The target is the sHSP domain of hspI, a mitochondrial small heat shock protein from Dictyostelium discoideum. The site combines a basic loop at the start of the chain with strands bearing both charged and hydrophobic side chains.

Target sequence: KTRGFRSPKTFINESDKGIEIRVELPGFSKENVKIDFSNGLLNIDALNKNTTIQQPSSNNQQVESQHQSLMEFKKSIKLPEDIDVSLIKAIMNNGILEISIPKNSYVKSTTINVQ

Starting antibody Fv: VH: QVQLVQSGAEVKKPGASVKVSCKASGYTFTDYAMEWVRQAPRQGLEWMGEIDPKNGETWLNQKFKDRVTMTRDTSTSTVYMELSSLRSEDTAVYYCARDEANIKHLYWGQGTLVTVSS VL: DIVMTQTPLSLSVTPGQPASISCRSSQSLSDKYDFGPLYWYLHKPGQPPQLLIYEAIHRAKGVPDRFSGSGSGTDFTLKISRVEAEDVGVYYCMQALDDTATFGGGTKVEIK

Predicted starting complex, target first:
């Protein structure tokens, strides 16, 4: 029995290769999704505005009634504060957002040698 | 504009059943889950369950699982909650509420008072 | 079942002063990566409940920025930086970790 998308699910898996995040976002395309990282938080914002022409034309007057449907998703994920964001990859396919944060993107404190 | 309009107040006797409707408009009915929450007089909010209107699947509070049925009619964009074997403790205002992605209960119906008295 | 315990049961606040409401769950709602599916609602008599905070930290659309949520795991807090007369009512937290949800018992906020 398959459960429908009553609430989008987020799956986070950590391995020796890094962190893999999968977010189910039915009804969204990649153009709807914004991902940013700041202060140790990976922020996922999705916004889908659908414009519907509601009223048919009247006999002698073309009246277009725009009816916007708004669907919004927000989620924040805690990550190490110093991540090289250029190594983060995000792919959106068939309403599923996959984010890869490879292990080598983690910036850890290191010893600074005095020259 | 999202609207959830519920059926009117009901007075029932113990042992009867009640079926409350929640008619949705202003959005694509099958894209968003619908939940039911009640509040008895002088008591807190109580979650009753959720229905996915696309496939009719439900998730119910175990307290009510034997007595509650949630259904929907996609042709009328209406969700129903039926509570059977009513007791006086079931006197409450019943609300339907629609989610929006991970934002639960963003939109609420006006509430339906169900009074169970002998 | 996940039990949600709110403290205090009631709160009397001078207008313009801050308020803080605690919600504790009987089991963790999150791992180290997530804040958790924790929600805050305000319920005024005669009106449907109103969503304030979702996913522990995100303010719902239209909710004033004096409301903020924090916490993760088992301990969550709703803060009102300056309580106004319109903020009077009963505040509820709710968890939605698995297939079911439960509300906390509520915190009544009054103006003194």

Binder residues carry H: for the heavy chain or L: for the light chain, target residues have no prefix, and numbering runs sequentially along each chain. All structures and outcomes here come from computer predictions, not experiments. Each design is built on, and compared with, the best so far, called the incumbent.

Q: H:I103 rests against E72, while L:A101 has no steady target contact. What do H:I103M and L:A101P do?

A: Computed binding goes up, and this design becomes the incumbent. Methionine keeps the E72 contact, proline grazes R3, and L:K61 gains a hydrogen bond to the L70 backbone, although H:E50 loses R6. Proline may stiffen its loop usefully, but neither change is tested alone.

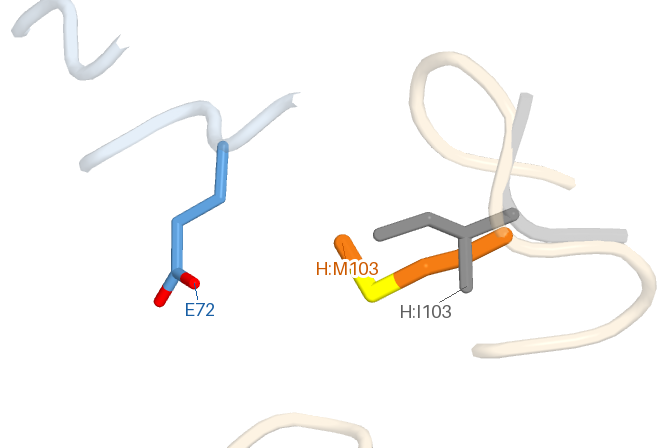
H:I103M beside E72, with the old side chain gray, the new one orange and target residues blue. Dashes in these pictures mark polar contacts in a single prediction; the discussion ignores those that don't recur across predictions.

Q: H:D31 brushes F5, and L:E55 forms a salt bridge with K75. How do H:D31Y and L:E55D fare?

A: They are predicted to be neutral, so the incumbent stays. The tyrosine skims F5 and Q68, and the shorter aspartate loses the salt bridge. New heavy-chain contacts with H67 and Q68 may compensate.

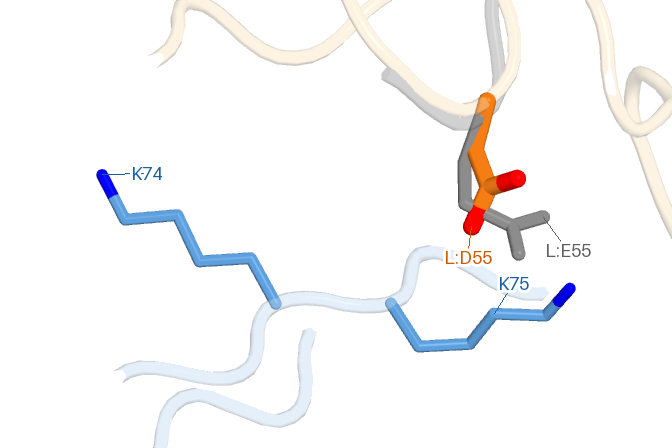
L:E55D with K74 and K75.

Q: L:Y33 lies against I12 and E14 and hydrogen-bonds to E14, while L:F35 covers L41, S76 and K78. What about L:Y33S with L:F35T?

A: The calculation strongly disfavors the pair, which is dropped. Serine keeps I12 and a backbone bond with K78 but loses E14. Threonine bonds to the S76 backbone without replacing the ring's packing, and the binder shifts. Small polar side chains probably cannot cover this partly hydrophobic patch.

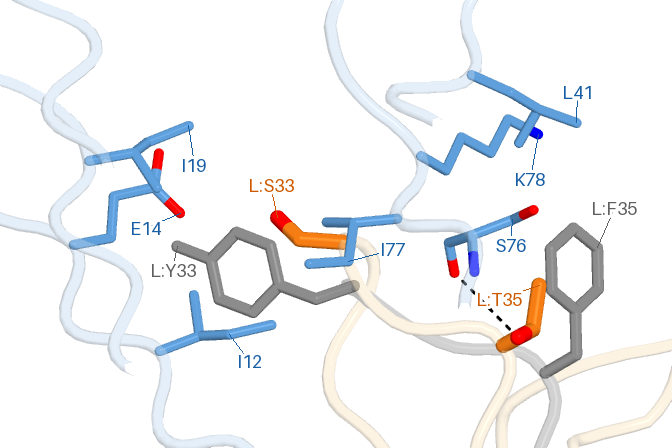
L:Y33S and L:F35T amid I12, E14, L41, S76 and K78.

Q: H:D31 grazes F5, and L:K32 pairs with the charge of E14. What follows from H:D31V and L:K32W?

A: They are expected to hurt and are not kept. Valine only brushes R6, and tryptophan sits loosely by E14, I19 and K78. The salt bridge goes, as do hydrogen bonds from L:Y33 to E14 and L:S72 to K78, suggesting that the bulky ring disturbs its neighbors.

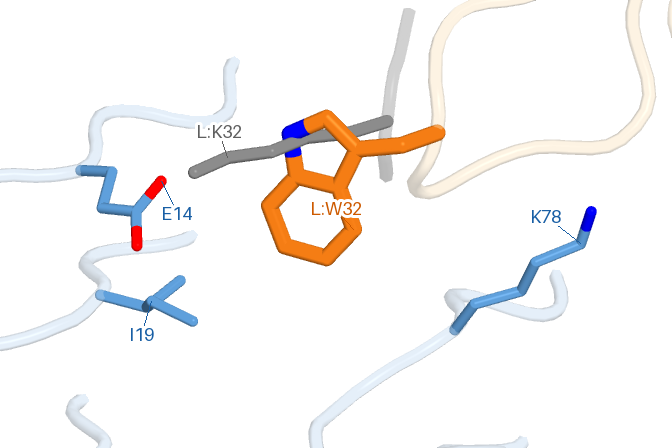
L:K32W near E14, I19 and K78.

Q: H:N102 touches F73 and bonds to the K74 backbone, while L:H58 touches K74 and K75 and bonds to S76. What happens with H:N102F and L:H58E?

A: Computed binding goes down, and the incumbent stands. Phenylalanine reaches P8, V23, F73 and K75, but the backbone bond disappears. Glutamate retains K74 and S76 but loses K75. The extra hydrophobic contact apparently does not repay these losses.

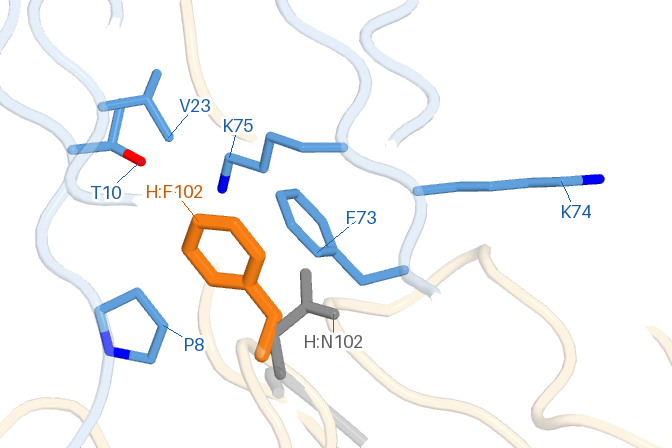
H:N102F among P8, V23, F73, K74 and K75.

Q: L:F35 lies over L41, S76 and K78, and L:K61 bonds to the L70 backbone. How do L:F35P and L:K61S compare?

A: This design is predicted to weaken binding and is set aside. Proline merely skims S76, serine makes only faint contact with L70 and E72, and L:S72 loses its bond to K78. Lost aromatic packing is a plausible cause.

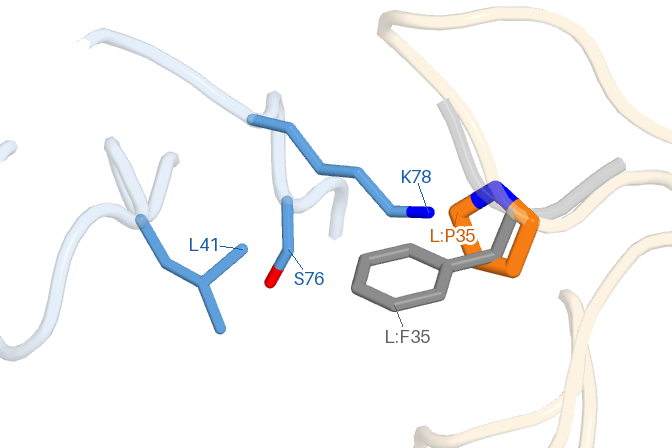
L:F35P with L41, S76 and K78.

Q: H:W59 leans on R3, and H:N102 engages F73 and the K74 backbone. What do H:W59R and H:N102Q bring?

A: Computed binding holds level, and neither is retained. Arginine just grazes T2, while glutamine contacts F73 and K74 and preserves the backbone bond. An amide of either length seems to suit this strand.

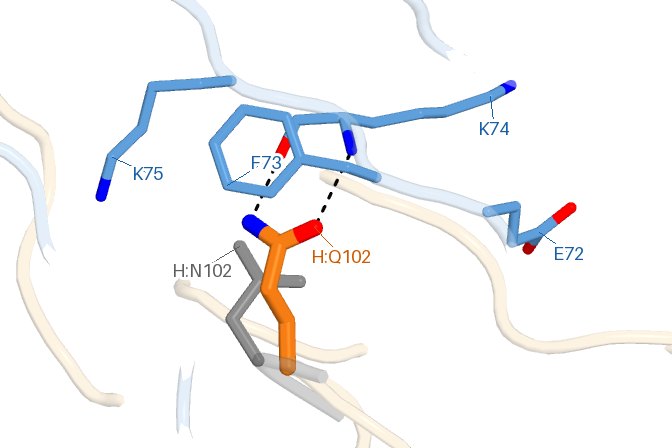
H:N102Q beside E72, F73, K74 and K75.

Q: H:K54 has no steady target partner, and H:E100 rests on M71. What is the effect of H:K54E with H:E100Q?

A: The pair is slightly favored by the calculation and is carried forward. H:E54 forms a salt bridge with R6, and H:Q100 keeps M71 while bonding to the E72 backbone. Both plausibly improve charge matching, one adding an acid by the basic loop and the other removing an acid near E72.

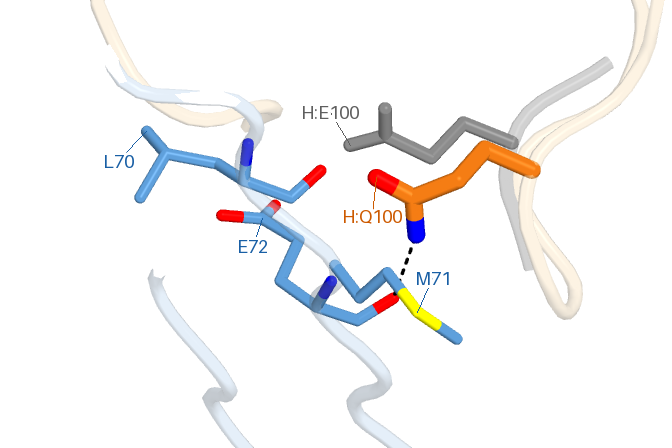
H:E100Q with L70, M71 and E72.

Q: H:A33 brushes R6, while H:W59 now spans K1, T2, R3 and F5. What comes of H:A33G and H:W59R?

A: The predicted effect is neutral, leaving the incumbent in place. Glycine still brushes R6, and arginine touches F5 but sits near the like charge of R3. New contacts from H:T28 to I53 and Q55 may offset the reduced packing.

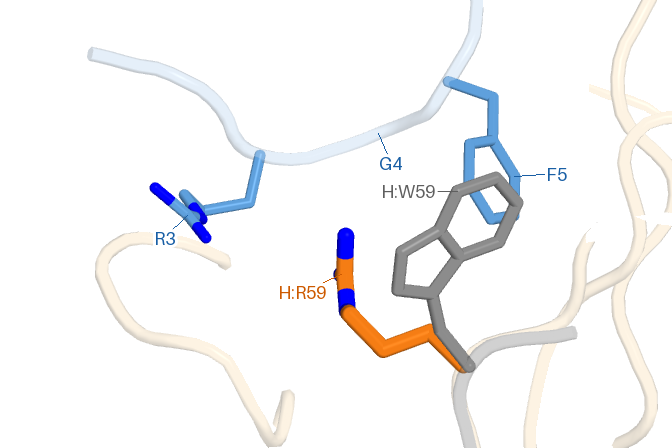
H:W59R near R3, G4 and F5, with the old binder laid onto the new pose.

Q: H:A33 scarcely reaches R6, and H:N55 makes no lasting target contact. How does a design with H:A33P and H:N55D do?

A: It is predicted to strengthen binding and becomes the incumbent. Proline packs against R6, and both H:D55 and nearby H:D52 gain salt bridges with K1. A more acidic CDR-H2 likely complements the basic loop, though proline may contribute too.

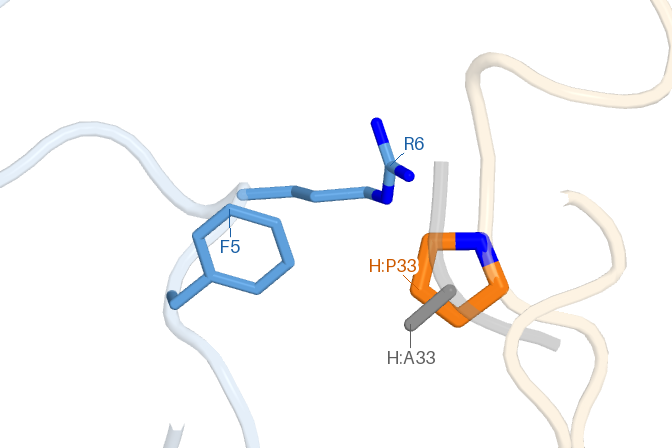
H:A33P beside F5 and R6.

Q: H:W59 lies along K1, T2 and R3, and L:K61 against L70 and E72. What if H:W59R is paired with L:K61S?

A: Computed binding hardly moves, so the incumbent remains. Arginine bonds to the R3 backbone and touches F5, while serine bonds to E72. This tolerance of serine suggests that L:F35P was the costlier change in their earlier pairing.

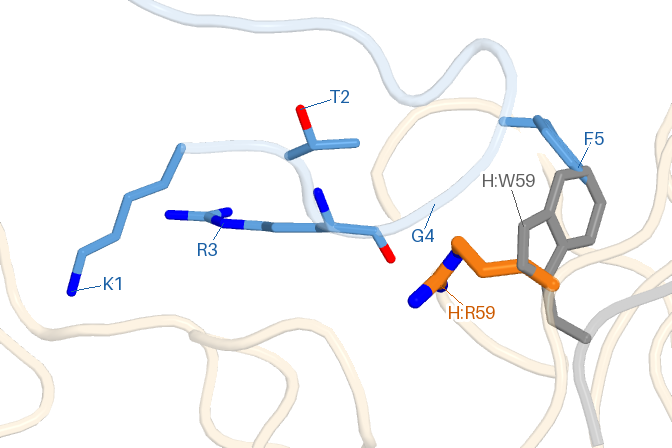
H:W59R along the loop from K1 to F5.

Q: H:P33 presses on R6, and L:K32 makes a salt bridge with E14. Where do H:P33A and L:K32Q lead?

A: They are expected to make little difference and are not adopted. Alanine only grazes R6, and glutamine skims E14 and K78. Neither the proline's packing nor the salt bridge seems essential, although new hydrogen bonds from H:T28 and H:T30 may mask a cost.

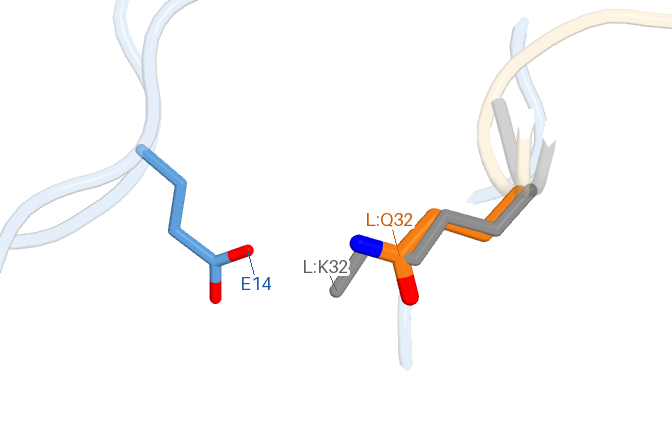
L:K32Q next to E14.

Q: H:E50 holds R3 through packing and a salt bridge, while L:A60 has no steady target contact. What about H:E50A and L:A60K?

A: The calculation has no clear preference, and the incumbent stays. Alanine meets F5, lysine brushes E72, and the binder shifts, with H:D31 pairing with K1. The target loop appears able to trade one set of partners for another.

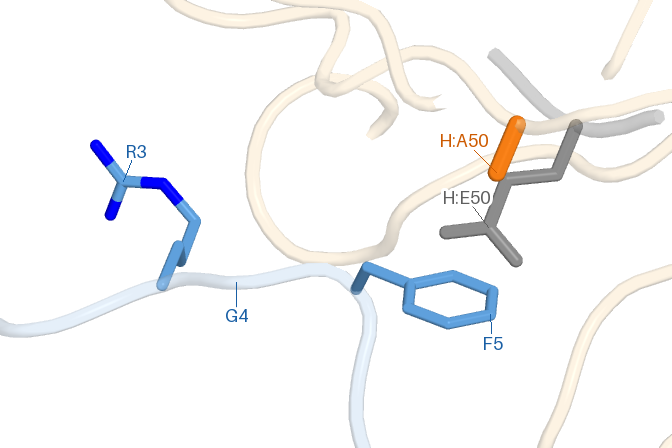
H:E50A with R3, G4 and F5.

Q: H:E50 and L:E55 form salt bridges with R3 and K75, respectively. What do H:E50Q and L:E55Q do?

A: They are predicted to be neutral and are not carried forward. H:Q50 bonds to the G4 backbone and L:Q55 to K75, so hydrogen bonds may stand in for both charge pairs.

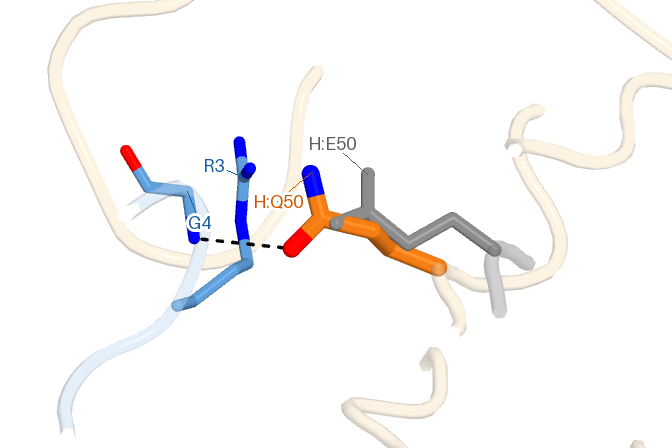
H:E50Q beside R3 and G4.

Q: H:A101 touches F73, and H:M103 touches E72. How do H:A101I and H:M103T fare?

A: Computed binding is about the same, and the incumbent holds. Isoleucine reaches P8 as well as F73, whereas threonine loses steady contact with the target. The gain and loss may cancel, or both may be small.

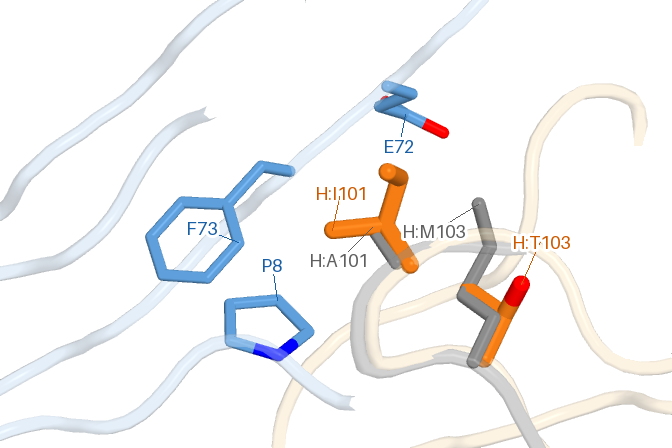
H:A101I and H:M103T with P8, E72 and F73.

Q: H:W59 covers K1, T2 and R3, and H:M103 rests on E72. What results from H:W59R with H:M103R?

A: The combination is predicted to be deleterious and is discarded. H:R103 gains a salt bridge with E72 and a bond to the L70 backbone, but H:R59 touches only F5, and contacts with R3 and R6 are lost elsewhere. Since H:W59R also appears in neutral designs, H:M103R or the pairing may be responsible. The contacts do not settle why.

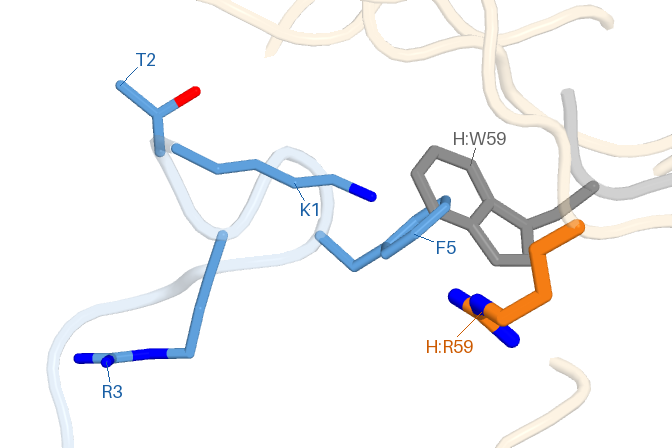
H:W59R among K1, T2, R3 and F5.

Q: L:D34 lightly touches K78, and L:D99 grazes R3. What happens with L:D34T and L:D99G?

A: They are expected neither to help nor to hurt, so the incumbent is kept. Threonine skims I12, K75, S76 and K78, and the glycine backbone bonds to R3, while H:E35 loses its salt bridge there. Neither aspartate seems to contribute much.

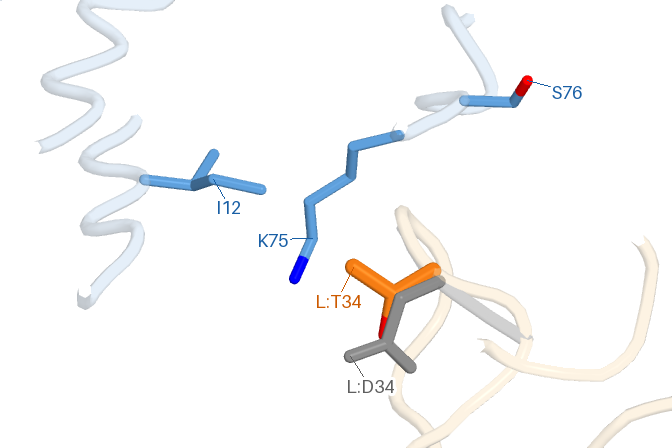
L:D34T near I12, K75 and S76.

The best design overall carries H:A33P, H:K54E, H:N55D, H:E100Q, H:I103M and L:A101P. The calculation favors it over the start by a large margin, and its interface is predicted with confidence.

Final sequence: VH: QVQLVQSGAEVKKPGASVKVSCKASGYTFTDYPMEWVRQAPRQGLEWMGEIDPEDGETWLNQKFKDRVTMTRDTSTSTVYMELSSLRSEDTAVYYCARDQANMKHLYWGQGTLVTVSS VL: DIVMTQTPLSLSVTPGQPASISCRSSQSLSDKYDFGPLYWYLHKPGQPPQLLIYEAIHRAKGVPDRFSGSGSGTDFTLKISRVEAEDVGVYYCMQALDDTPTFGGGTKVEIK

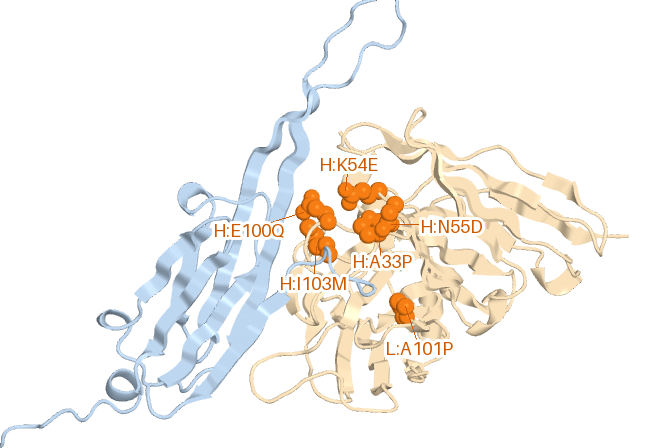
The final complex, with the target pale blue, the binder pale orange and side chains that differ from the start as orange spheres.

Against this target, the predictions favor aromatic side chains at L:Y33 and L:F35, covering the patch around I12, L41 and K78. Along the strand from M71 to S76, they favor neutral hydrogen-bonding groups: amides at H:Q100 and H:N102 that reach the backbone, and L:H58 beside S76. Facing K1, R3 and R6, they favor an acidic CDR-H2, including H:E54 and H:D55, although some individual salt bridges, such as that of H:E50, appear replaceable.

The predictions argue most strongly against replacing both light-chain aromatics with small polar residues. They also caution against L:F35P, L:K32W, H:N102F with L:H58E, and H:W59R with H:M103R. Because every change comes paired with another, the role of any single position remains an inference.